Designing a minibinder for a Flavobacterium lipocalin

The target is a lipocalin family protein from Flavobacterium. Its site is built from strands and adjoining loops, where aromatic side chains lie among many acidic ones.

Target sequence: MKKLVVLFVLAAISFSCSKSDDSVNVTEAKLVGKWYYKTTKVAGETFPYDDHEACGKDYIQFREDGFVVYGDVWDCELFEDVAGVWSISGDKITITEDGVPQTATVTTLNSSTLVVKYKDDYFEDGSEVTIVVTFTRS

Starting binder, 68 residues: MRRPSRRFLRKFSSRYLHSRFNRSLEAFIRRFYEKYQKKGGDLSYEEFEEQALEYLRQQRRFIKRRLQ

Folding the sequences together gives this model.
């Protein structure tokens, strides 16, 4: 009986080492570069980003020098806009544009995927809506 | 008078609605106005803004109905 409990405890220790809700390890090295819009989830419903052109994709870019750049492709011409500064604190990214900070929680960050979550008065009716934006590296 | 196309207004609206977390609406409209002008558009900023905001309101209403 006691040896079986020890074996169960060792198995439980293994489960404890792989926590199901681990905060994402958000580092500058993982975040830097271009991220292309893929989907936005608004109050539980997912809307695909369908407005990339065949000649190039639209993106947010986190530059190593701390600037945020938006790239929009229109008529196969890239329009870049340097539009703020970014910082990391824990699992959160803050973008400050024109002195106004906006913060999102990173829920996924790996070599291919960035997912951020925030709350917003999306419909401009005073109600807070949860927004989840998914980006791809390519 | 070269009004923004519906395709352009759709791009504007989609980009804003997919990135509200990190960008003011005014900054978004101004940047798209620059693109519009560079492609030969000749509306004033105020005329362009009015059309952009109206299109955005229509898209916001469409999304809200889908969530009912």
């Amino acid at each position: 009986m006691k040896k079986l409990v020890v074996l169960f405890v060792l198995a439980a220790i293994s489960f404890s080492c792989s926590k199901s809700d681990d905060s994402v390890n958000v580092t500058e090295a993982k975040l830097v570069g271009k991220w292309y819009y893929k989907t936005t989830k608004v109050a539980g419903e997912t809307f695909p980003y369908d407005d990339h052109e065949a000649c190039g994709k639209d993106y947010i870019q986190f530059r190593e020098d701390g600037f945020v750049v938006y790239g929009d492709v229109w008529d196969c011409e890239l329009f870049e806009d340097v539009a703020g500064v970014w910082s990391i604190s824990g699992d959160k990214i803050t973008i400050t544009e024109d002195g106004v900070p906006q913060t999102a929680t990173v829920t996924t960050l790996n070599s291919s995927t960035l997912v951020v979550k925030y709350k917003d008065d999306y419909f401009e009716d005073g109600s807070e809506v949860t927004i989840v934006v998914t980006f791809t590296r390519s | 008078m070269r009004r923004p196309s519906r395709r352009f207004l759709r791009k504007f609206s989609s980009r804003y609605l997919h990135s509200r977390f990190n960008r003011s609406l005014e900054a978004f409209i101004r940047r798209f106005y620059e693109k519009y002008q560079k492609k030969g558009g000749d509306l004033s900023y105020e005329e362009f803004e009015e059309q952009a905001l109206e299109y955005l309101r229509q898209q916001r209403r469409f999304i809200k109905r889908r969530l009912q």

The binder meets the site with three helices and the loop between the first two. All structures and binding outcomes described here are computed rather than measured. Each trial makes one or more replacements in the template, meaning the best design so far, and is compared with it. Replaced residues always belong to the binder.

1. The likely effect of Phe8 to Met with Lys39 to Arg is that binding gets weaker. In helix 1, methionine touches target Trp74 as phenylalanine did. In helix 2, arginine keeps lysine's contacts with target Trp74, Phe79 and Glu77 and adds a hydrogen bond to the Trp74 backbone. These contacts do not explain the loss, and the starting design remains the template.

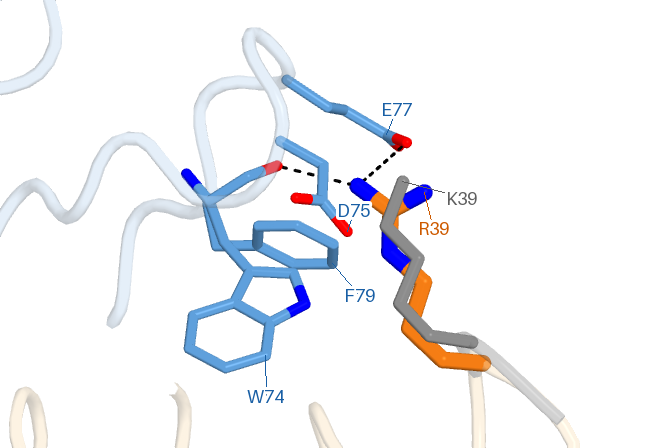
Lys39 to Arg beside target Trp74, Glu77 and Phe79, with the old side chain gray, the new one orange and target residues blue. Here and below, any dashes link polar atoms that lie close in one sampled model; the text follows the consensus of the predictions, so the two can differ.

2. With His18 to Arg, the binder is predicted to perform like the template. The helix 1 histidine lies against target Thr39, Thr40 and Tyr49 and hydrogen-bonds to Thr40. Arginine makes a backbone hydrogen bond with Thr40 and reaches target Phe47, apparently an even trade. Histidine stays.

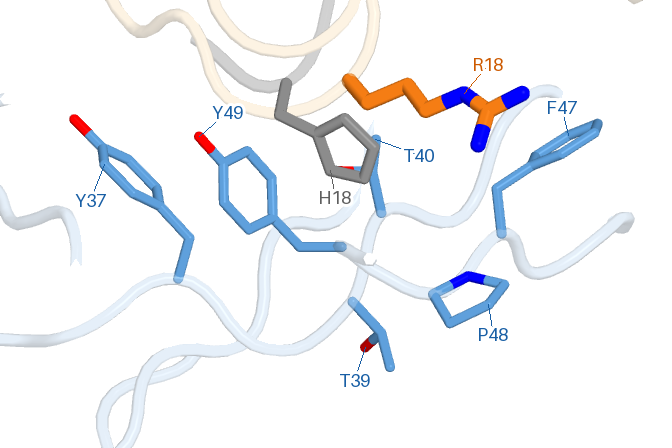
His18 to Arg among target Thr39, Thr40, Phe47 and Tyr49.

3. The computed outcome for Arg10 to Asn with Arg66 to Met, against the template, is a wash. Position 10 in helix 1 loses its salt bridge to target Asp51. Position 66 in helix 3 loses its bridge to target Glu45, though methionine still rests against Glu45 and Phe47. Neither charge pair seems essential, and the template stands.

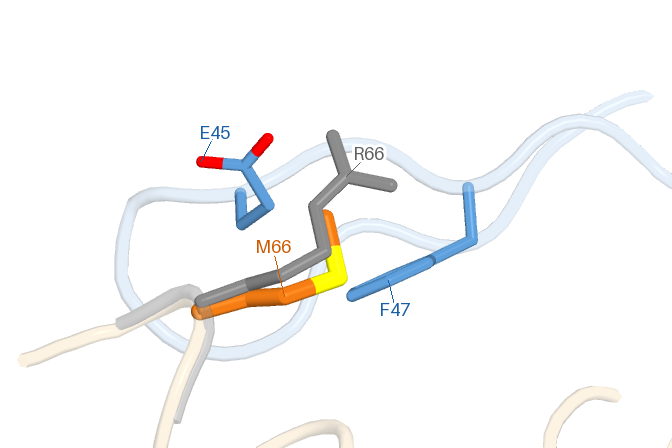
Arg66 to Met beside target Glu45 and Phe47.

4. As a variant of the template, Lys64 to Leu is predicted to be an equally effective binder. This helix 3 position gives up a salt bridge to target Asp125 but still touches target Phe123. Leucine may be standing in for the hydrocarbon part of lysine. It is not adopted.

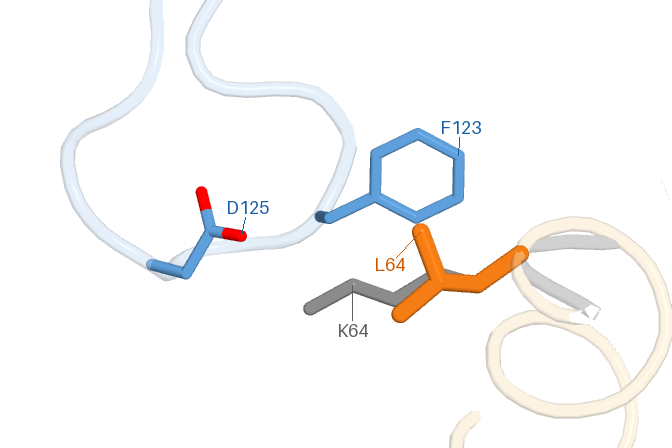
Lys64 to Leu beside target Phe123 and Asp125.

5. The binder is altered by Ile63 to Ala, and its modelled grip is kept as it was. Isoleucine, in helix 3, meets target Phe47 and Phe123, while the shorter alanine reaches only Phe47. Bulk here appears dispensable in this template, which keeps isoleucine.

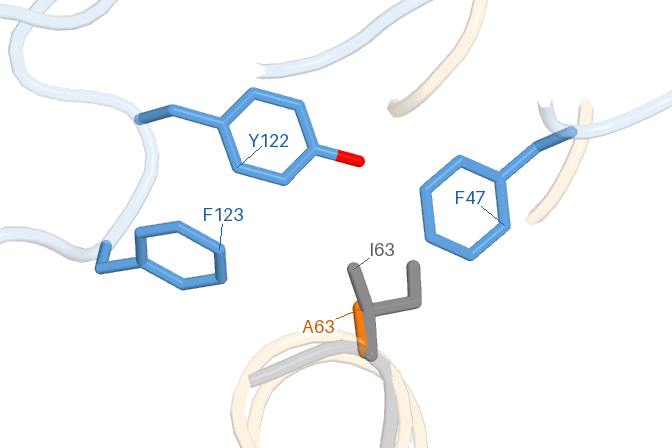
Ile63 to Ala near target Phe47, Tyr122 and Phe123.

6. If you change Ser24 to Arg, predicted binding stays put. The loop serine has no lasting contact, whereas arginine forms a salt bridge with target Asp98. Meanwhile binder Arg23 loses its bridge to target Glu97, which may cancel the benefit. Serine remains.

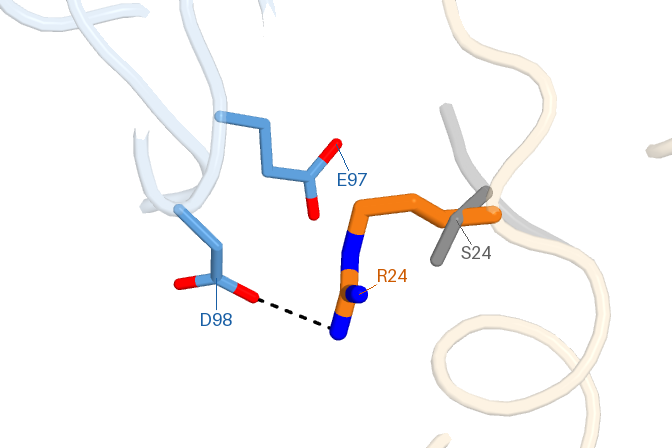
Ser24 to Arg beside target Glu97 and Asp98.

7. The expected effect of Arg15 to Phe with Arg23 to Thr is that binding gets stronger. In helix 1, position 15 gives up a hydrogen bond to target Tyr37 and a salt bridge to target Asp72, and sets a ring against Tyr37, Tyr49, Tyr70 and Asp72. In the loop, threonine still touches target Tyr70 and exchanges a salt bridge to target Glu97 for a hydrogen bond. Uncharged side chains may cost less to bury among these tyrosines, but neither replacement can be credited alone. Both enter the template.

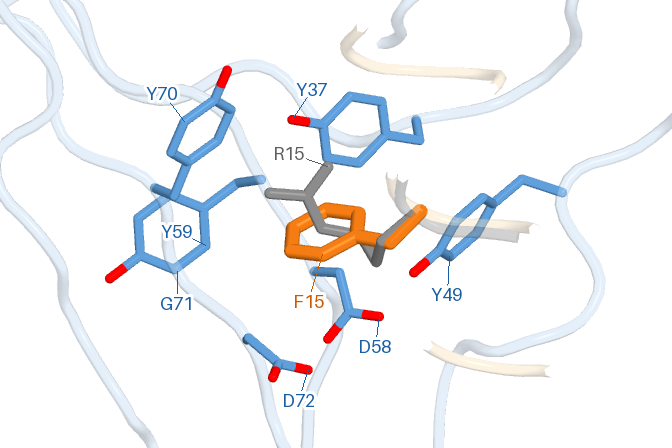
Arg15 to Phe among target Tyr37, Tyr49, Tyr70 and Asp72.

8. Assessed with Thr23 to Phe, the binder is expected to match the template. The ring keeps contact with target Tyr70 and reaches Ala83, but cannot hydrogen-bond to Glu97. Added nonpolar contact plausibly offsets the lost bond. Threonine stays.

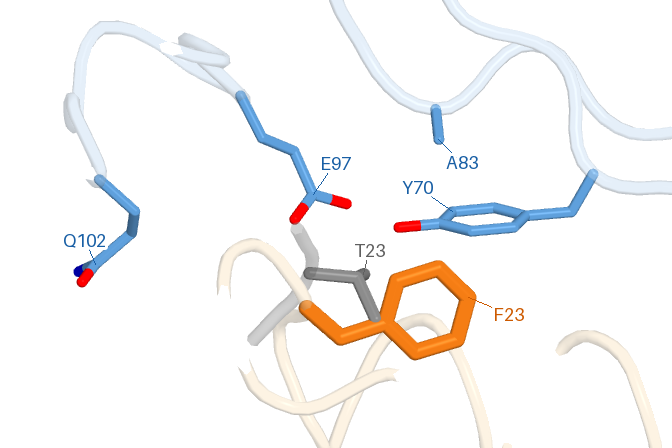
Thr23 to Phe near target Tyr70, Ala83 and Glu97.

9. For Phe15 to Ser, the predicted outcome is neither gain nor loss. The ring's broad contact gives way to a hydrogen bond with target Tyr49, and binder Asn22 loses a hydrogen bond to target Tyr70. Phenylalanine stays, although an aromatic ring seems unnecessary here. The gain in trial 7 may therefore owe more to removing arginine, or to binder Thr23.

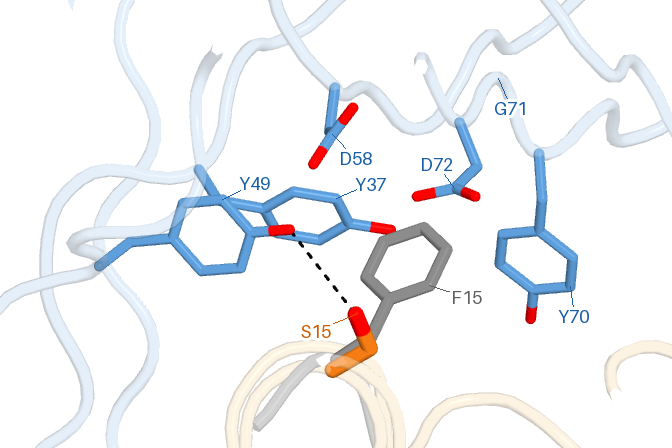
Phe15 to Ser among target Tyr37, Tyr49, Tyr70 and Asp72.

10. The Arg66 to Lys variant is computed to bind as well as the template. Lysine remains against target Glu45 without forming the salt bridge. As in trial 3, that bridge appears to matter little. The template is unchanged.

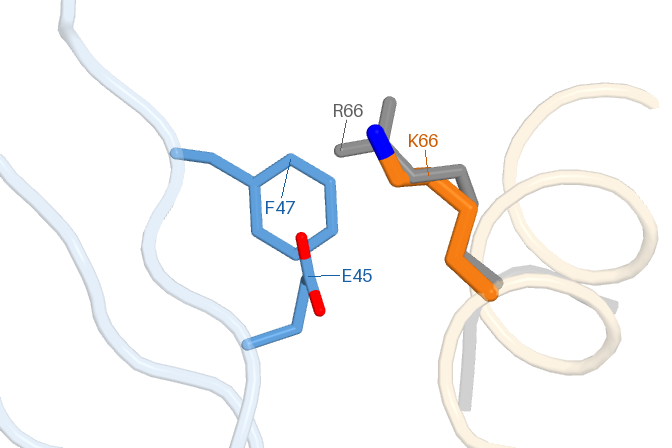
Arg66 to Lys beside target Glu45 and Phe47.

11. The binder is altered by Phe15 to Leu and Ile63 to Val, and its predicted grip is tightened. Leucine keeps target Tyr37, Tyr49 and Asp72 but leaves Tyr70. Valine holds target Phe47, Tyr122 and Phe123, as isoleucine does in this template, and adds Val42. Elsewhere, binder Phe32 meets target Trp74 and binder Phe62 meets target Phe47. The smaller side chains may let the helices settle closer, though their separate effects are unknown. Both are carried forward.

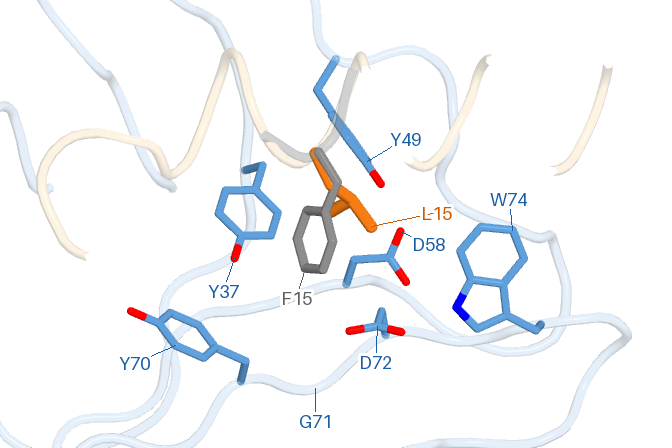
Phe15 to Leu among target Tyr37, Tyr49, Tyr70 and Asp72.

12. If you change Leu15 to His and Lys64 to Asn, modelled binding holds level. Histidine retains leucine's partners, reaches target Asp58 and hydrogen-bonds to Asp72, while asparagine still touches target Phe123. Binder Arg10 and Lys11 lose polar links to target Asp51, perhaps balancing the new bond. Neither replacement is kept.

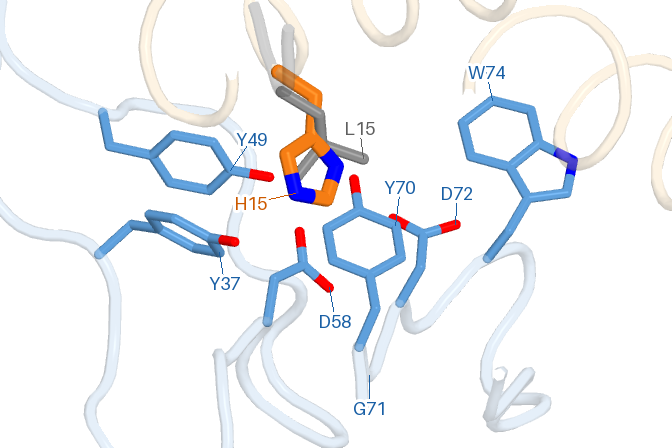
Leu15 to His among target Tyr37, Tyr49, Asp58 and Asp72.

13. The likely effect of Leu17 to Met with Phe32 to Tyr is that binding gets neither stronger nor weaker. In helix 1, methionine keeps target Thr40 and Phe47 but loses Tyr122. In helix 2, tyrosine stays against target Trp74 and adds a hydrogen bond to Asp72. The binder loop also loses backbone hydrogen bonds to target Gln102, so gains and losses may cancel. The template stands.

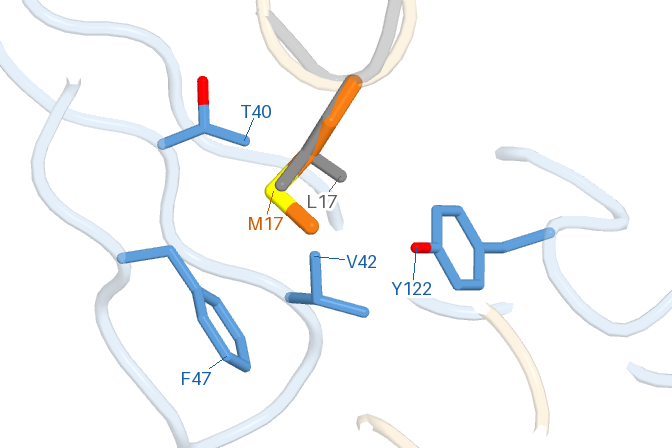
Leu17 to Met near target Thr40, Phe47 and Tyr122.

14. With Leu17 to Val and Arg20 to Gln, the binder is predicted to underperform the template. Valine retains target Thr40 but falls short of Phe47 and Tyr122. In the loop, glutamine still touches target Tyr122 but offers Asp120 a hydrogen bond in place of a salt bridge. Binder Phe62 and Arg66 also part from target Phe47. Lost reach, lost charge or both could be responsible, and the pair is dropped.

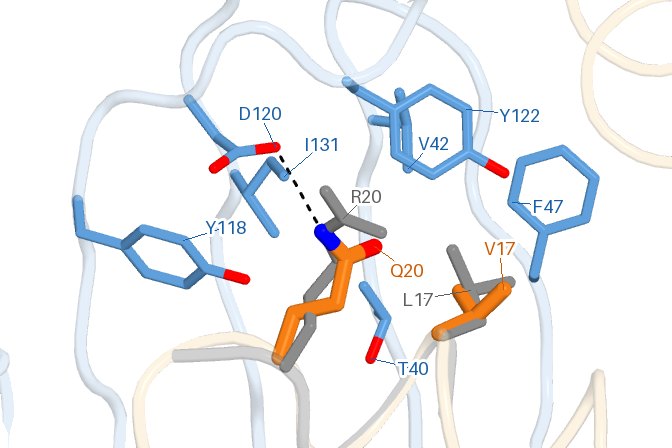
Arg20 to Gln and Leu17 to Val near target Thr40, Phe47, Asp120 and Tyr122.

15. The computed outcome for Asn22 to Ala, against the template, is a gain. In the loop, asparagine touches target Ile60, Tyr70 and Ile95 and hydrogen-bonds to Tyr70 through both side chain and backbone. Alanine keeps only the backbone bond and the Ile95 contact. Neighbouring binder Phe21 also sheds contacts, while binder Ser14 gains target Tyr49 and binder Lys39 gains target Trp74. The contacts alone do not explain the gain; possibly a polar amide is costly to bury beside isoleucines. Alanine joins the template.

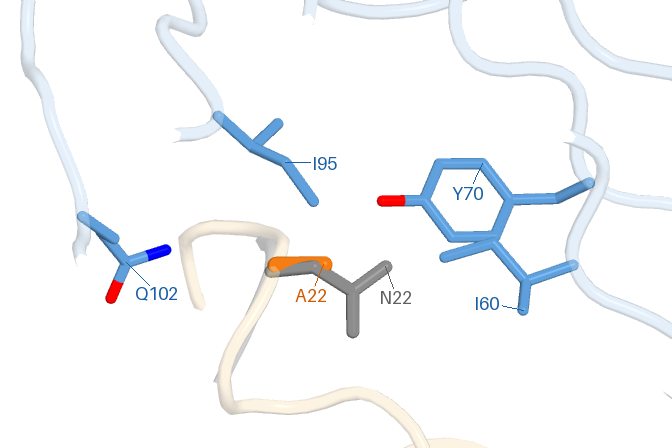
Asn22 to Ala among target Ile60, Tyr70 and Ile95.

16. As a variant of the template, Thr23 to Gly with Val63 to Leu is predicted to be a weaker binder. Glycine loses the hydrogen bond to target Glu97, only grazes Glu97 and Gln102, and may make the loop more flexible. Leucine keeps target Phe47, Tyr122 and Phe123 but loses Val42. Either replacement could account for the loss, and neither is kept.

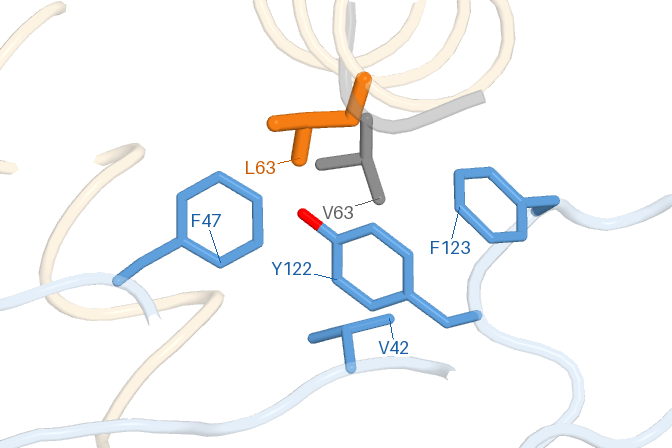
Val63 to Leu among target Val42, Phe47, Tyr122 and Phe123.

17. The binder is altered by Ala22 to Asn and Val63 to Leu, and its modelled grip is greatly loosened. Asparagine regains target Ile60 but not its side-chain hydrogen bond to Tyr70, and leucine again misses target Val42. Undoing trial 15 probably explains part of the loss, and the size of the drop suggests that leucine contributes too. The template is retained.

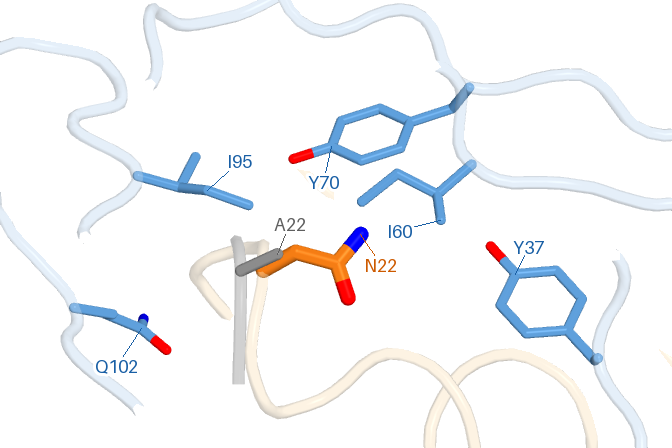
Ala22 to Asn among target Ile60, Tyr70 and Ile95.

18. If you change Lys11 to Glu and Phe32 to Ile, predicted binding stays put. In helix 1, lysine forms a salt bridge with target Asp58 and hydrogen-bonds to the backbone of Asp51 and Val73. Glutamate loses these links and sits near the like charges of target Asp58 and Asp72, though it still touches Asp51 and Trp74. Isoleucine leaves target Trp74 and only brushes Asp72. These contacts suggest a loss, so they do not explain the result. Neither replacement is adopted.

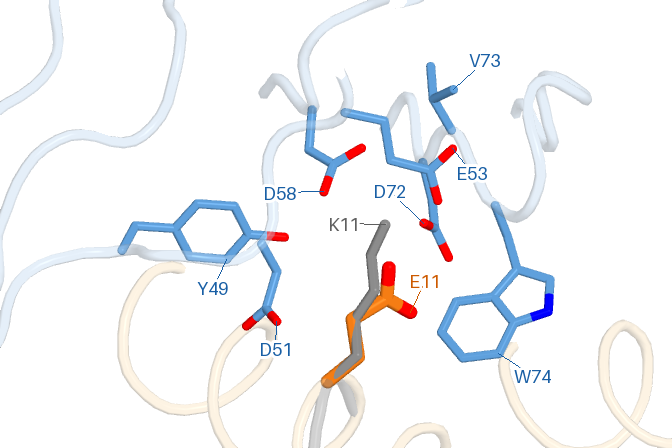
Lys11 to Glu near target Asp51, Asp58, Asp72 and Trp74.

19. The expected effect of Ser19 to Thr with Ala22 to Leu is that binding remains about the same. At the end of helix 1, threonine keeps target Tyr37 and adds Tyr70. Leucine lies against target Ile60, Tyr70 and Ile95 but lacks alanine's backbone hydrogen bond. A larger side chain thus seems to fit, which suggests that asparagine's drawback is polarity more than size. The template is unchanged.

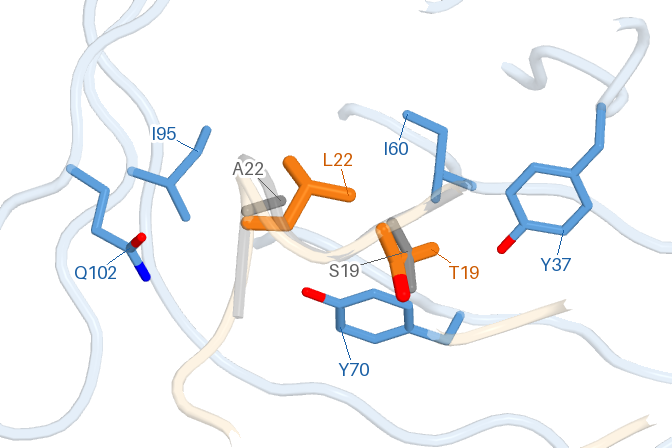
Ala22 to Leu and Ser19 to Thr among target Tyr37, Ile60, Tyr70 and Ile95.

The best design is the one from trial 15. Relative to the start it carries Arg15 to Leu, Asn22 to Ala, Arg23 to Thr and Ile63 to Val. It is predicted to bind far better than the starting design, and its interface is modelled with confidence.

Final sequence: MRRPSRRFLRKFSSLYLHSRFATSLEAFIRRFYEKYQKKGGDLSYEEFEEQALEYLRQQRRFVKRRLQ

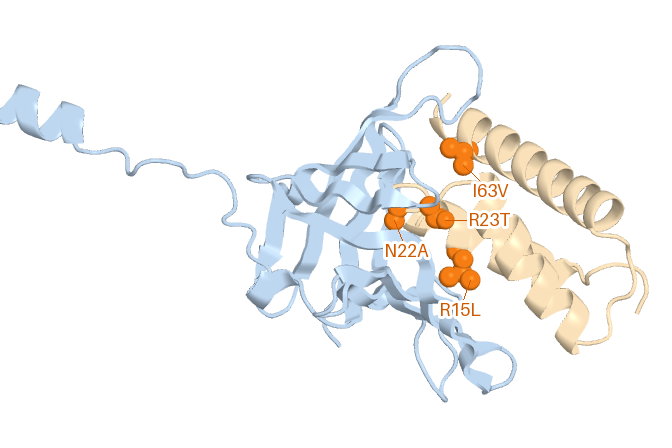
The final complex, with the target pale blue, the binder pale orange and side chains that differ from the start as orange spheres.

What does this target want from a binder? In helix 1, the predictions favor an uncharged residue at position 15, facing target Tyr37 and Tyr49; leucine serves, and no ring is required. In the loop, they favor a nonpolar residue such as alanine at 22, beside target Ile95. At 23 they accept either threonine bonding to target Glu97 or phenylalanine lying against target Tyr70. In helix 3, they favor valine at 63, among target Val42, Phe47, Tyr122 and Phe123. Only the gain at 22 is isolated, and the others come from paired replacements.

Around these positions, binder Phe21 rests against target Val116, Tyr118 and Phe135, although no trial tests it. The predictions favor keeping the reach of binder Leu17 together with the charge of binder Arg20, while the salt bridges from positions 10, 11, 64 and 66 appear dispensable in the variants tried. They disfavor asparagine at 22 and, less certainly, leucine at 63 and glycine at 23. They also weigh against combining binder Val17 with Gln20, or binder Met8 with Arg39.